The surface that the antibody covers on the DUF4325 domain-containing protein from Lactococcus is formed by several helices, a short strand and the end of the chain, and it mixes hydrophobic side chains with charged ones. Every structure and binding outcome described here comes from prediction, and none has been measured.

The target sequence is: MRIILNFDKTTSRLAGNPYGKEVYHSQVEDKYINYSEPLTVVFPDNIKKVASSFVQGFFTVLVSKIGYEGIEEKVTIEAGSPKIAEDILGRIR

The starting binder, an antibody Fv, is: VH: QVQLQQSGAELARPGASVKLSCKASGYTSTKIRLSWVKQRTGQGLEWIGENNLYYGYTYHNEKFRGKATLTADKSSSTAYVQLSSLTSEDSAVYFCARAQSFFSLAYWGQGTLVTVSA VL: DVLMTQTPLSLPVSLGDQASISCRSSQSLVNIFGVMPLEWYLQKPGQSPKLLIYKVSNRASGVPDRFSGSGSGTDFTLKISRVEAEDLGVYYCFQGVQKPYTFGGGTKLEIK

Here is the predicted structure of the unmutated complex.
Amino acid sequence: MRIILNFDKTTSRLAGNPYGKEVYHSQVEDKYINYSEPLTVVFPDNIKKVASSFVQGFFTVLVSKIGYEGIEEKVTIEAGSPKIAEDILGRIR
Amino acid sequence: QVQLQQSGAELARPGASVKLSCKASGYTSTKIRLSWVKQRTGQGLEWIGENNLYYGYTYHNEKFRGKATLTADKSSSTAYVQLSSLTSEDSAVYFCARAQSFFSLAYWGQGTLVTVSA
Amino acid sequence: DVLMTQTPLSLPVSLGDQASISCRSSQSLVNIFGVMPLEWYLQKPGQSPKLLIYKVSNRASGVPDRFSGSGSGTDFTLKISRVEAEDLGVYYCFQGVQKPYTFGGGTKLEIK
Repeated sequence: MRIILNFDKTTSRLAGNPYGKEVYHSQVEDKYINYSEPLTVVFPDNIKKVASSFVQGFFTVLVSKIGYEGIEEKVTIEAGSPKIAEDILGRIR
Repeated sequence: QVQLQQSGAELARPGASVKLSCKASGYTSTKIRLSWVKQRTGQGLEWIGENNLYYGYTYHNEKFRGKATLTADKSSSTAYVQLSSLTSEDSAVYFCARAQSFFSLAYWGQGTLVTVSA
Repeated sequence: DVLMTQTPLSLPVSLGDQASISCRSSQSLVNIFGVMPLEWYLQKPGQSPKLLIYKVSNRASGVPDRFSGSGSGTDFTLKISRVEAEDLGVYYCFQGVQKPYTFGGGTKLEIK
């Protein structure tokens, strides 16, 4: 399953645990219900930085369902560049 | 079973370059991260960096900036490290290792000895 | 960089003794999900390192139950309940929380 996250076009930085939870709840939770399938999460090109607090909030529910190792196994991050995707993955670690 | 086959020993002169390889086999996962680790004779382990073959991204430890250049060929599941401007300080065994999870370096190659001498 | 400090540098033992190796990190190894990517490796003479323990206390496949890991935050311990000849070598702790990933300086387990 591939989910493209939607943000205001003027937004370049994502931060905040409650905001991360809200984005997961509103844009992912009802769509990604079969955890045996891979999930690709796409951050739009206008997003240049994602803080650890946002990542923590965003993945809170999914970590509770499939575990920390389940995130590595099932989740792929796509972003405006490979560096941005790796930085987001680095927040999970 | 996962196997990491490293290239053979290198003997080089100061100022030269060598390129070491590590081929991963024996698995079906496309999410491959390969680390390089340096060990000088009688010394500890130093993490050089990693190739993330899935994203095509490389992290270089700042200590090795300008010394070690990590590249990879995703189609052959092969990682490379090029060591440039060799000195006696670069004489070491170079291991490749594969992450099984985010961190667990569960699979190690046999190591490649690099000897730099005049 | 996260500095990993191991003590002792050398640990002479008799076979059958208990051994204890300490690892301290210069900052907390707890990640944003409460997981600690702290690992232990054994390198026997002439061999590649072998993973023993991951996430502080989980034994890797094929590792005997005489090996146990513990600790939290910045203080970690590897214990060997009854040292056997095959346990001799150099032990390294390793952190996978912050790049660059770093190893401890090593502890050589050797016969008295």

Residues are numbered sequentially along each chain, not by an antibody scheme. Each variant is built on and compared with the parent, meaning the best design so far.

The first variant combines light-chain Asn31Arg, Phe33His and Val35Phe in CDR-L1. The starting design cannot be placed reliably on the target, so the original residues have no assignable contacts. If these mutations were made, binding would probably be compromised. The variant has no dependable pose either, which leaves the decline unexplained, and all three are dropped.

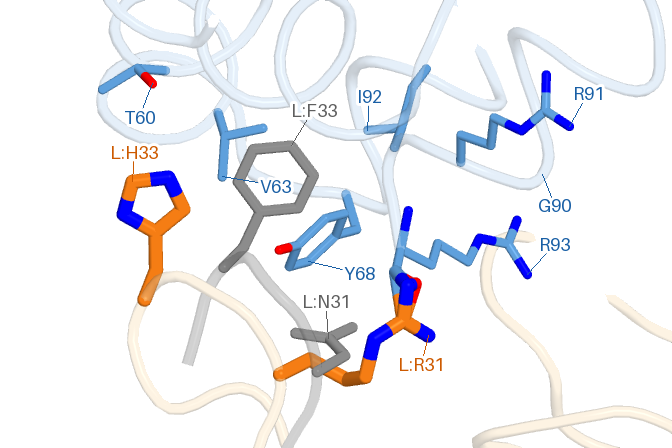
Light-chain Phe33His and Asn31Arg near target Tyr68, Ile92 and Arg93, with the old binder laid onto the new pose, old side chains in gray, new ones in orange and target residues in blue. In every panel, a dashed line is a polar contact in that particular model; the discussion ignores those that don't recur across predictions.

Heavy-chain Asn52Asp places a negative charge in CDR-H2, where the asparagine likewise has no known partner. Incorporating it is predicted to boost affinity, and the variant becomes the parent. A credible pose now emerges, although the aspartate lies near the like charge of target Glu86, a contact that does not account for the gain.

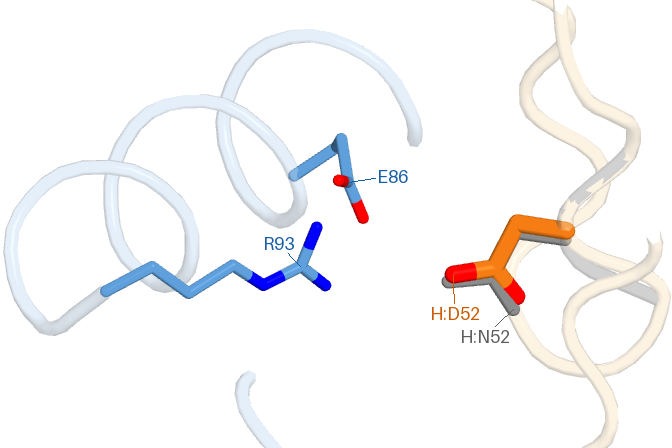
Heavy-chain Asn52Asp with target Glu86 and Arg93.

Heavy-chain Tyr55Phe removes the hydroxyl from a CDR-H2 residue that hydrogen-bonds to the backbone of target Ile77 and rests against Ala85 and Leu89. For this mutant, modelled binding is diminished. The pose becomes uncertain, which suggests that the ring alone is insufficient and that the hydroxyl secures the loop to the target's strand.

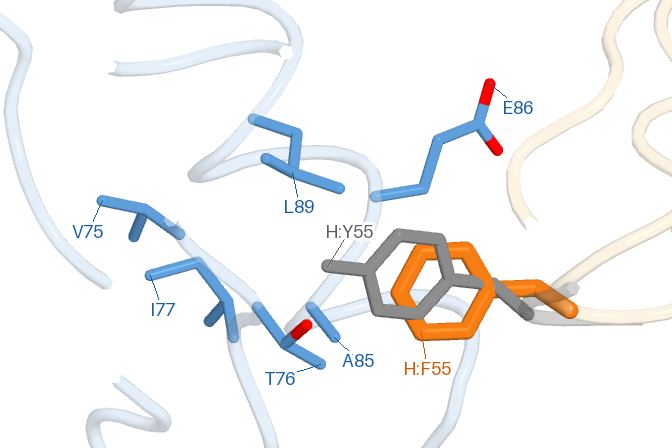
Heavy-chain Tyr55Phe with target Thr76, Ile77, Ala85 and Leu89.

Light-chain Phe33Pro replaces a ring nestled among target Gln56, Phe59, Val63, Tyr68 and Ile92. In this variant, predicted recognition is far poorer than in the parent, and no reliable pose remains. Proline probably reaches too little of this largely hydrophobic patch, and its constrained backbone may also distort the loop.

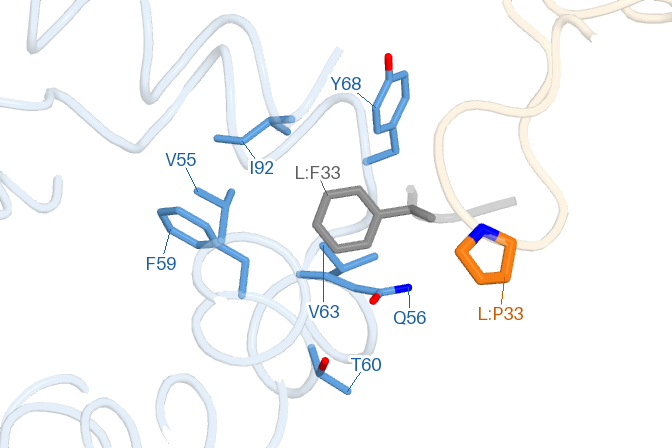
Light-chain Phe33Pro laid onto the parent's pose, with target Phe59, Val63, Tyr68 and Ile92.

Heavy-chain Tyr57Phe alters a CDR-H2 ring lying against target Lys83 and Glu86. With this mutation, binding would probably be improved, and it is carried forward. The phenylalanine contacts target Pro82, Ala85, Glu86 and Leu89, a more apolar setting that plausibly suits a ring with no hydroxyl. Heavy-chain Glu50 and Asp52 also cease to crowd target Glu86, which may relieve repulsion, while heavy-chain Lys31 loses its packing against target Thr76.

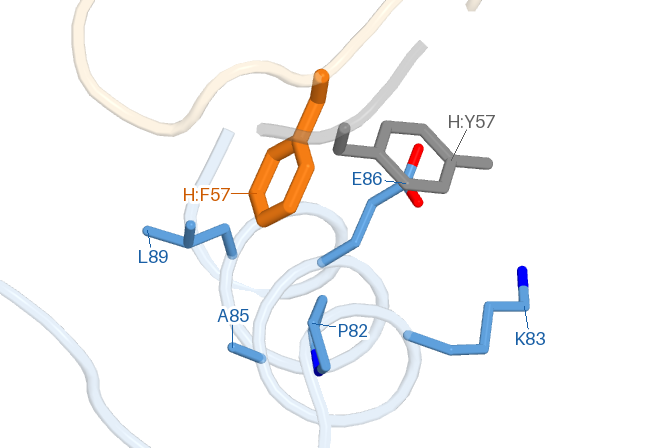
Heavy-chain Tyr57Phe with target Pro82, Lys83, Ala85, Glu86 and Leu89.

Heavy-chain Tyr55His changes the tyrosine that now touches target Thr76 and Leu89 while still bonding to the Ile77 backbone. Introducing histidine is expected to reduce affinity sharply. The complex is no longer modelled with confidence, perhaps because the shorter ring, although able to form hydrogen bonds, cannot span the same distance.

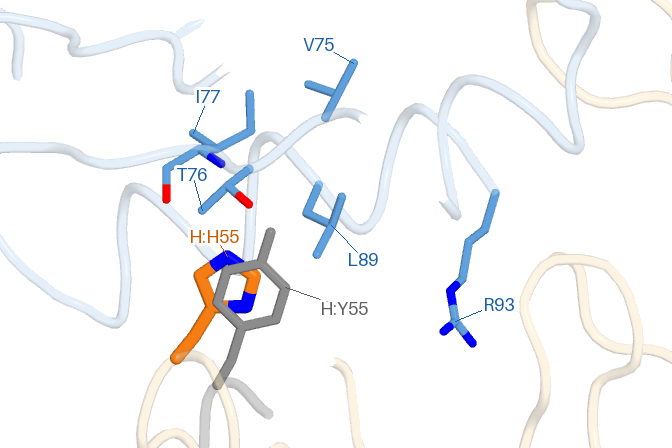
Heavy-chain Tyr55His with target Thr76, Ile77 and Leu89.

Heavy-chain Ser101Gly trims a CDR-H3 residue that only grazes target Glu69 and Glu72. The mutant shows enhanced binding in the prediction and becomes the parent. Glycine keeps a marginal contact with Glu72, and neighbouring heavy-chain Phe102 loses a backbone hydrogen bond to that glutamate. The contacts do not explain the benefit, though greater backbone freedom might.

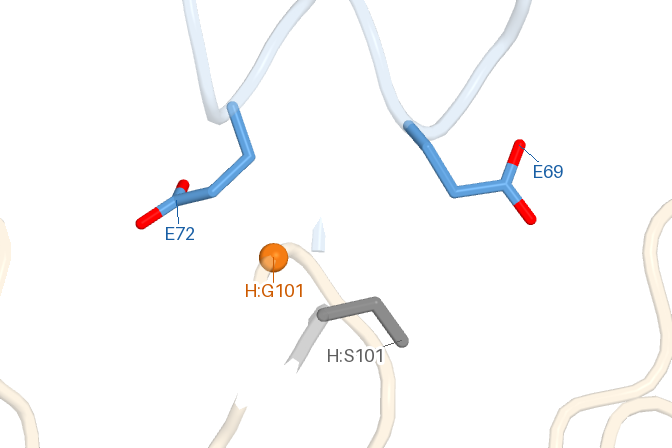
Heavy-chain Ser101Gly with target Glu69 and Glu72.

Heavy-chain Tyr55Leu puts an aliphatic side chain in place of the ring that meets target Thr76, Leu89 and the Ile77 backbone. Recognition of the target is computed to be much poorer than in the parent, and the pose is again indeterminate. Together with phenylalanine and histidine, leucine suggests that this site needs both the reach and the hydroxyl of tyrosine.

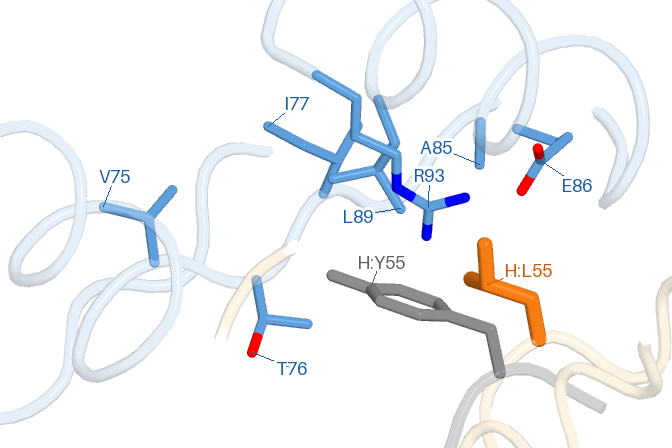
Heavy-chain Tyr55Leu with target Thr76, Ile77 and Leu89.

The next variant pairs heavy-chain Phe103Ile with light-chain Pro37Arg. The phenylalanine brushes target Glu69, and the proline has no lasting target contact. If both were made, binding would probably be about the same, so the parent stands. The isoleucine has no stable partner, and the arginine just reaches target Tyr68 and Arg93. Heavy-chain Phe102 trades target Ile71 and Ile92 for Glu69, while light-chain Ile32 gains target Arg91, so gains and losses may cancel.

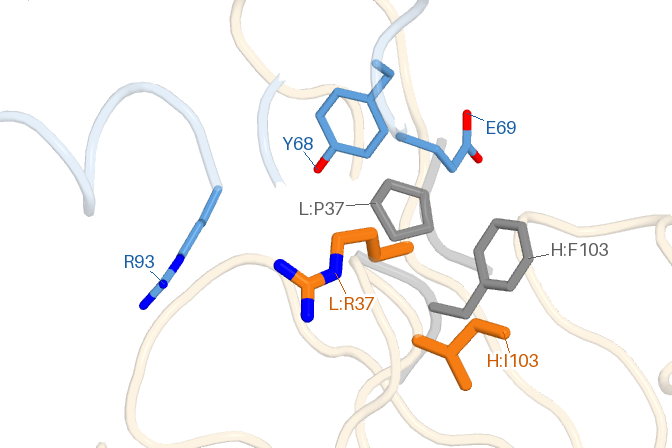
Heavy-chain Phe103Ile and light-chain Pro37Arg with target Tyr68, Glu69 and Arg93.

Light-chain Met36Thr changes a CDR-L1 residue that makes no consistent contact with the target. Incorporating it is predicted to leave affinity essentially unaltered, and it is not adopted. Threonine also stays clear of the target, which probably explains the tolerance.

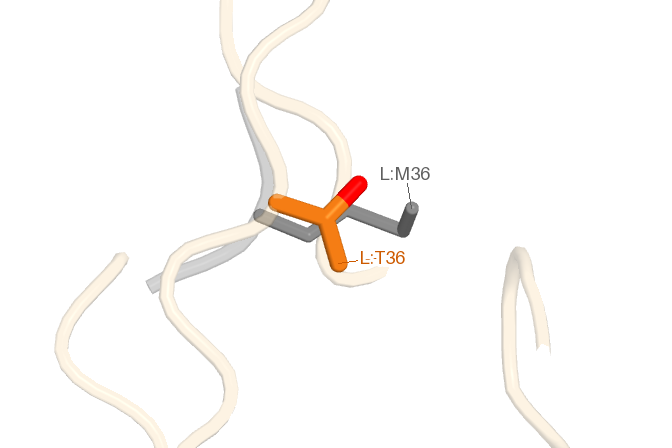
Light-chain Met36Thr, with no target residue near enough to be drawn.

Heavy-chain Tyr54Gln is next combined with light-chain Lys55Asn. The tyrosine both packs against and hydrogen-bonds to target Thr76, and the lysine, in CDR-L2, forms a salt bridge with target Glu69. The double mutant has diminished predicted binding and is set aside. Glutamine keeps the hydrogen bond without the packing, and asparagine scarcely reaches Glu69. Heavy-chain Lys31 and Phe102 also shift their contacts. Losing either the ring or the charge pair could be responsible.

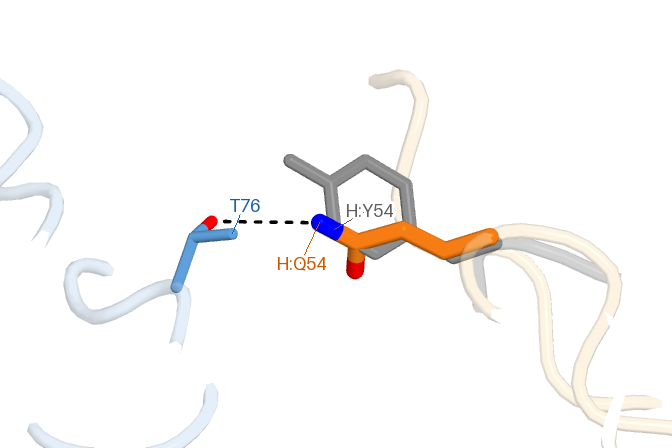
Heavy-chain Tyr54Gln with target Thr76.

Another variant joins heavy-chain Phe102Tyr to light-chain Ile32Tyr. The phenylalanine sits among target Tyr68, Ile71, Glu72, Ile92 and Arg93, while the isoleucine lies against target Gln56 and bonds to it through the backbone. Modelled recognition is far poorer than in the parent, with no trustworthy pose. Either site may lack room for a larger, more polar side chain, but the two effects cannot be separated.

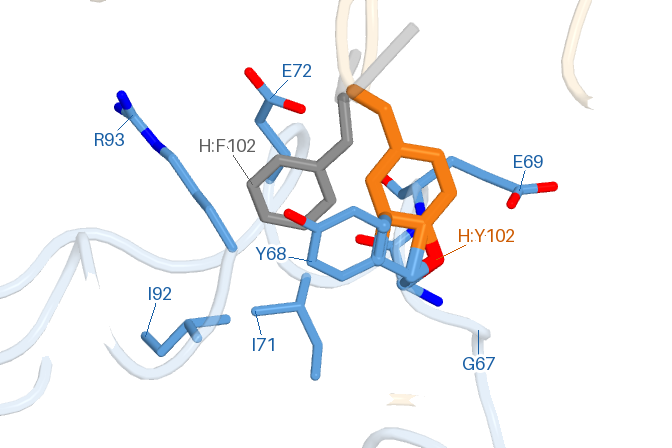
Heavy-chain Phe102Tyr with target Tyr68, Ile71, Glu72, Ile92 and Arg93.

Heavy-chain Phe103Ile and light-chain Pro37Arg then return, together with light-chain Gly96Leu in CDR-L3. Of the original residues, only the phenylalanine touches the target, lightly, at Glu69. With all three mutations, binding would probably be improved, and all are retained. The arginine now hydrogen-bonds to target Tyr68 and the Arg93 backbone, while neither new aliphatic residue engages the target steadily. Heavy-chain Phe102 exchanges target Ile71 for Glu69, light-chain Ile32 gains target Arg91, and light-chain Lys55 loses packing against target Glu69. Since the pair alone was neutral on the same parent, the leucine appears to make the difference, perhaps indirectly by positioning the loops.

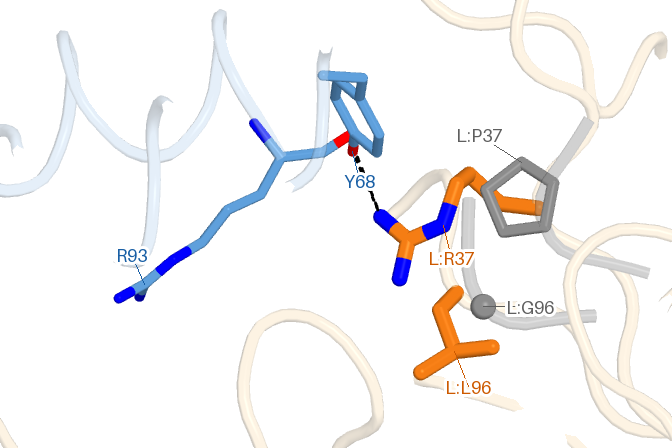
Light-chain Pro37Arg and Gly96Leu with target Tyr68 and Arg93.

Light-chain Phe33Leu is introduced alongside light-chain Met36Thr. The phenylalanine still contacts target Gln56, Phe59, Val63, Tyr68 and Ile92, and the methionine has no regular partner. Incorporating both is expected to boost affinity, and this variant becomes the parent. Leucine keeps Phe59, Tyr68 and Ile92, while threonine remains out of contact. Because Met36Thr was neutral on an earlier parent, leucine is the likelier cause: it may fit more comfortably than the ring while supplying the hydrophobic reach that proline lacks.

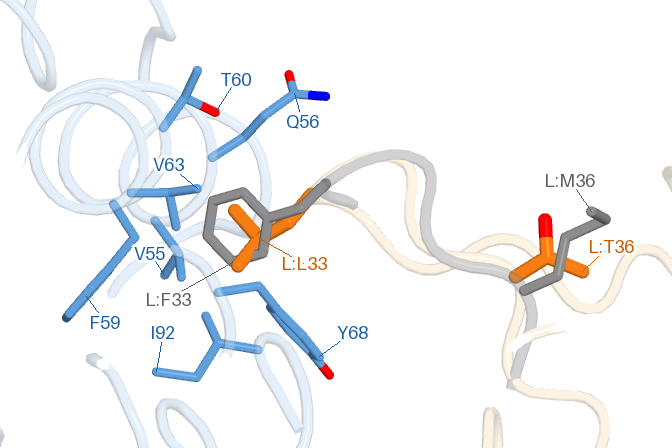
Light-chain Phe33Leu and Met36Thr with target Phe59, Val63, Tyr68 and Ile92.

Heavy-chain Asp52Asn restores the starting residue at a position that by now forms a salt bridge with target Arg93. Predicted binding of this mutant is greatly diminished, so aspartate stays. The asparagine hydrogen-bonds to target Glu86 instead, and heavy-chain Glu50 again approaches that like charge. Despite some new contacts, heavy-chain Arg33 loses its salt bridge to target Glu72, and heavy-chain Tyr54 its hydrogen bond to target Thr76. The negative charge thus seems to hold a wider polar network in register.

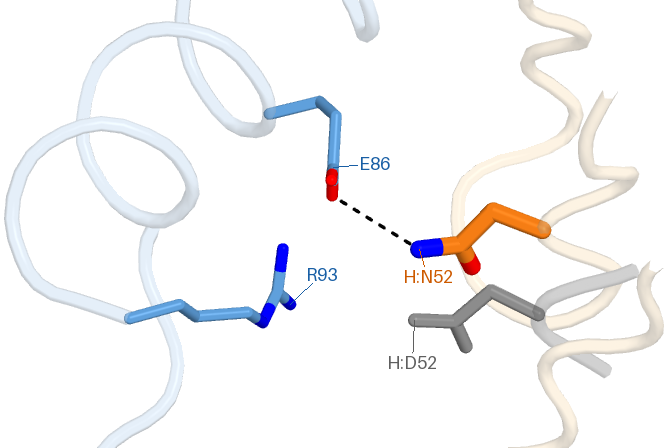
Heavy-chain Asp52Asn with target Glu86 and Arg93.

The best design overall carries heavy-chain Asn52Asp, Tyr57Phe, Ser101Gly and Phe103Ile with light-chain Phe33Leu, Met36Thr, Pro37Arg and Gly96Leu. Its interface is modelled confidently, and its predicted binding is far better than that of the starting design.

Its sequence is: VH: QVQLQQSGAELARPGASVKLSCKASGYTSTKIRLSWVKQRTGQGLEWIGENDLYYGFTYHNEKFRGKATLTADKSSSTAYVQLSSLTSEDSAVYFCARAQGFISLAYWGQGTLVTVSA VL: DVLMTQTPLSLPVSLGDQASISCRSSQSLVNILGVTRLEWYLQKPGQSPKLLIYKVSNRASGVPDRFSGSGSGTDFTLKISRVEAEDLGVYYCFQLVQKPYTFGGGTKLEIK

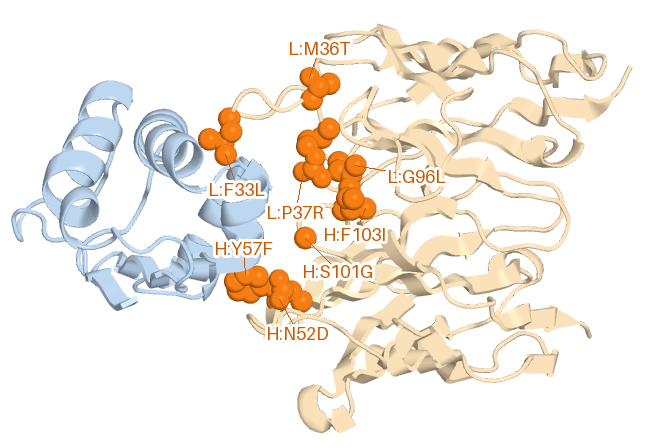
The final complex, with the target in pale blue, the binder in pale orange and side chains that differ from the start as orange spheres.

The predictions favor a binder that covers two hydrophobic patches and anchors itself with polar contacts. Target Phe59, Tyr68 and Ile92 suit a leucine at light-chain 33, and target Pro82, Ala85 and Leu89 suit a phenylalanine at heavy-chain 57. The target's strand calls for tyrosine at heavy-chain 55 to reach the Ile77 backbone, with heavy-chain Tyr54 beside Thr76. Target Arg93 is best met by aspartate at heavy-chain 52, while heavy-chain Arg33 pairs with target Glu72, and light-chain Asn31 and Arg37 bond to target Tyr68 and the Arg93 backbone. Glycine at heavy-chain 101 and, in combination, leucine at light-chain 96 are favored despite little or no contact.

The models argue against phenylalanine, histidine or leucine at heavy-chain 55, proline at light-chain 33 and neutral asparagine at heavy-chain 52. Tyrosines at heavy-chain 102 and light-chain 32 are disfavored as a pair, as is the joint loss of the heavy-chain Tyr54 ring and the light-chain Lys55 charge.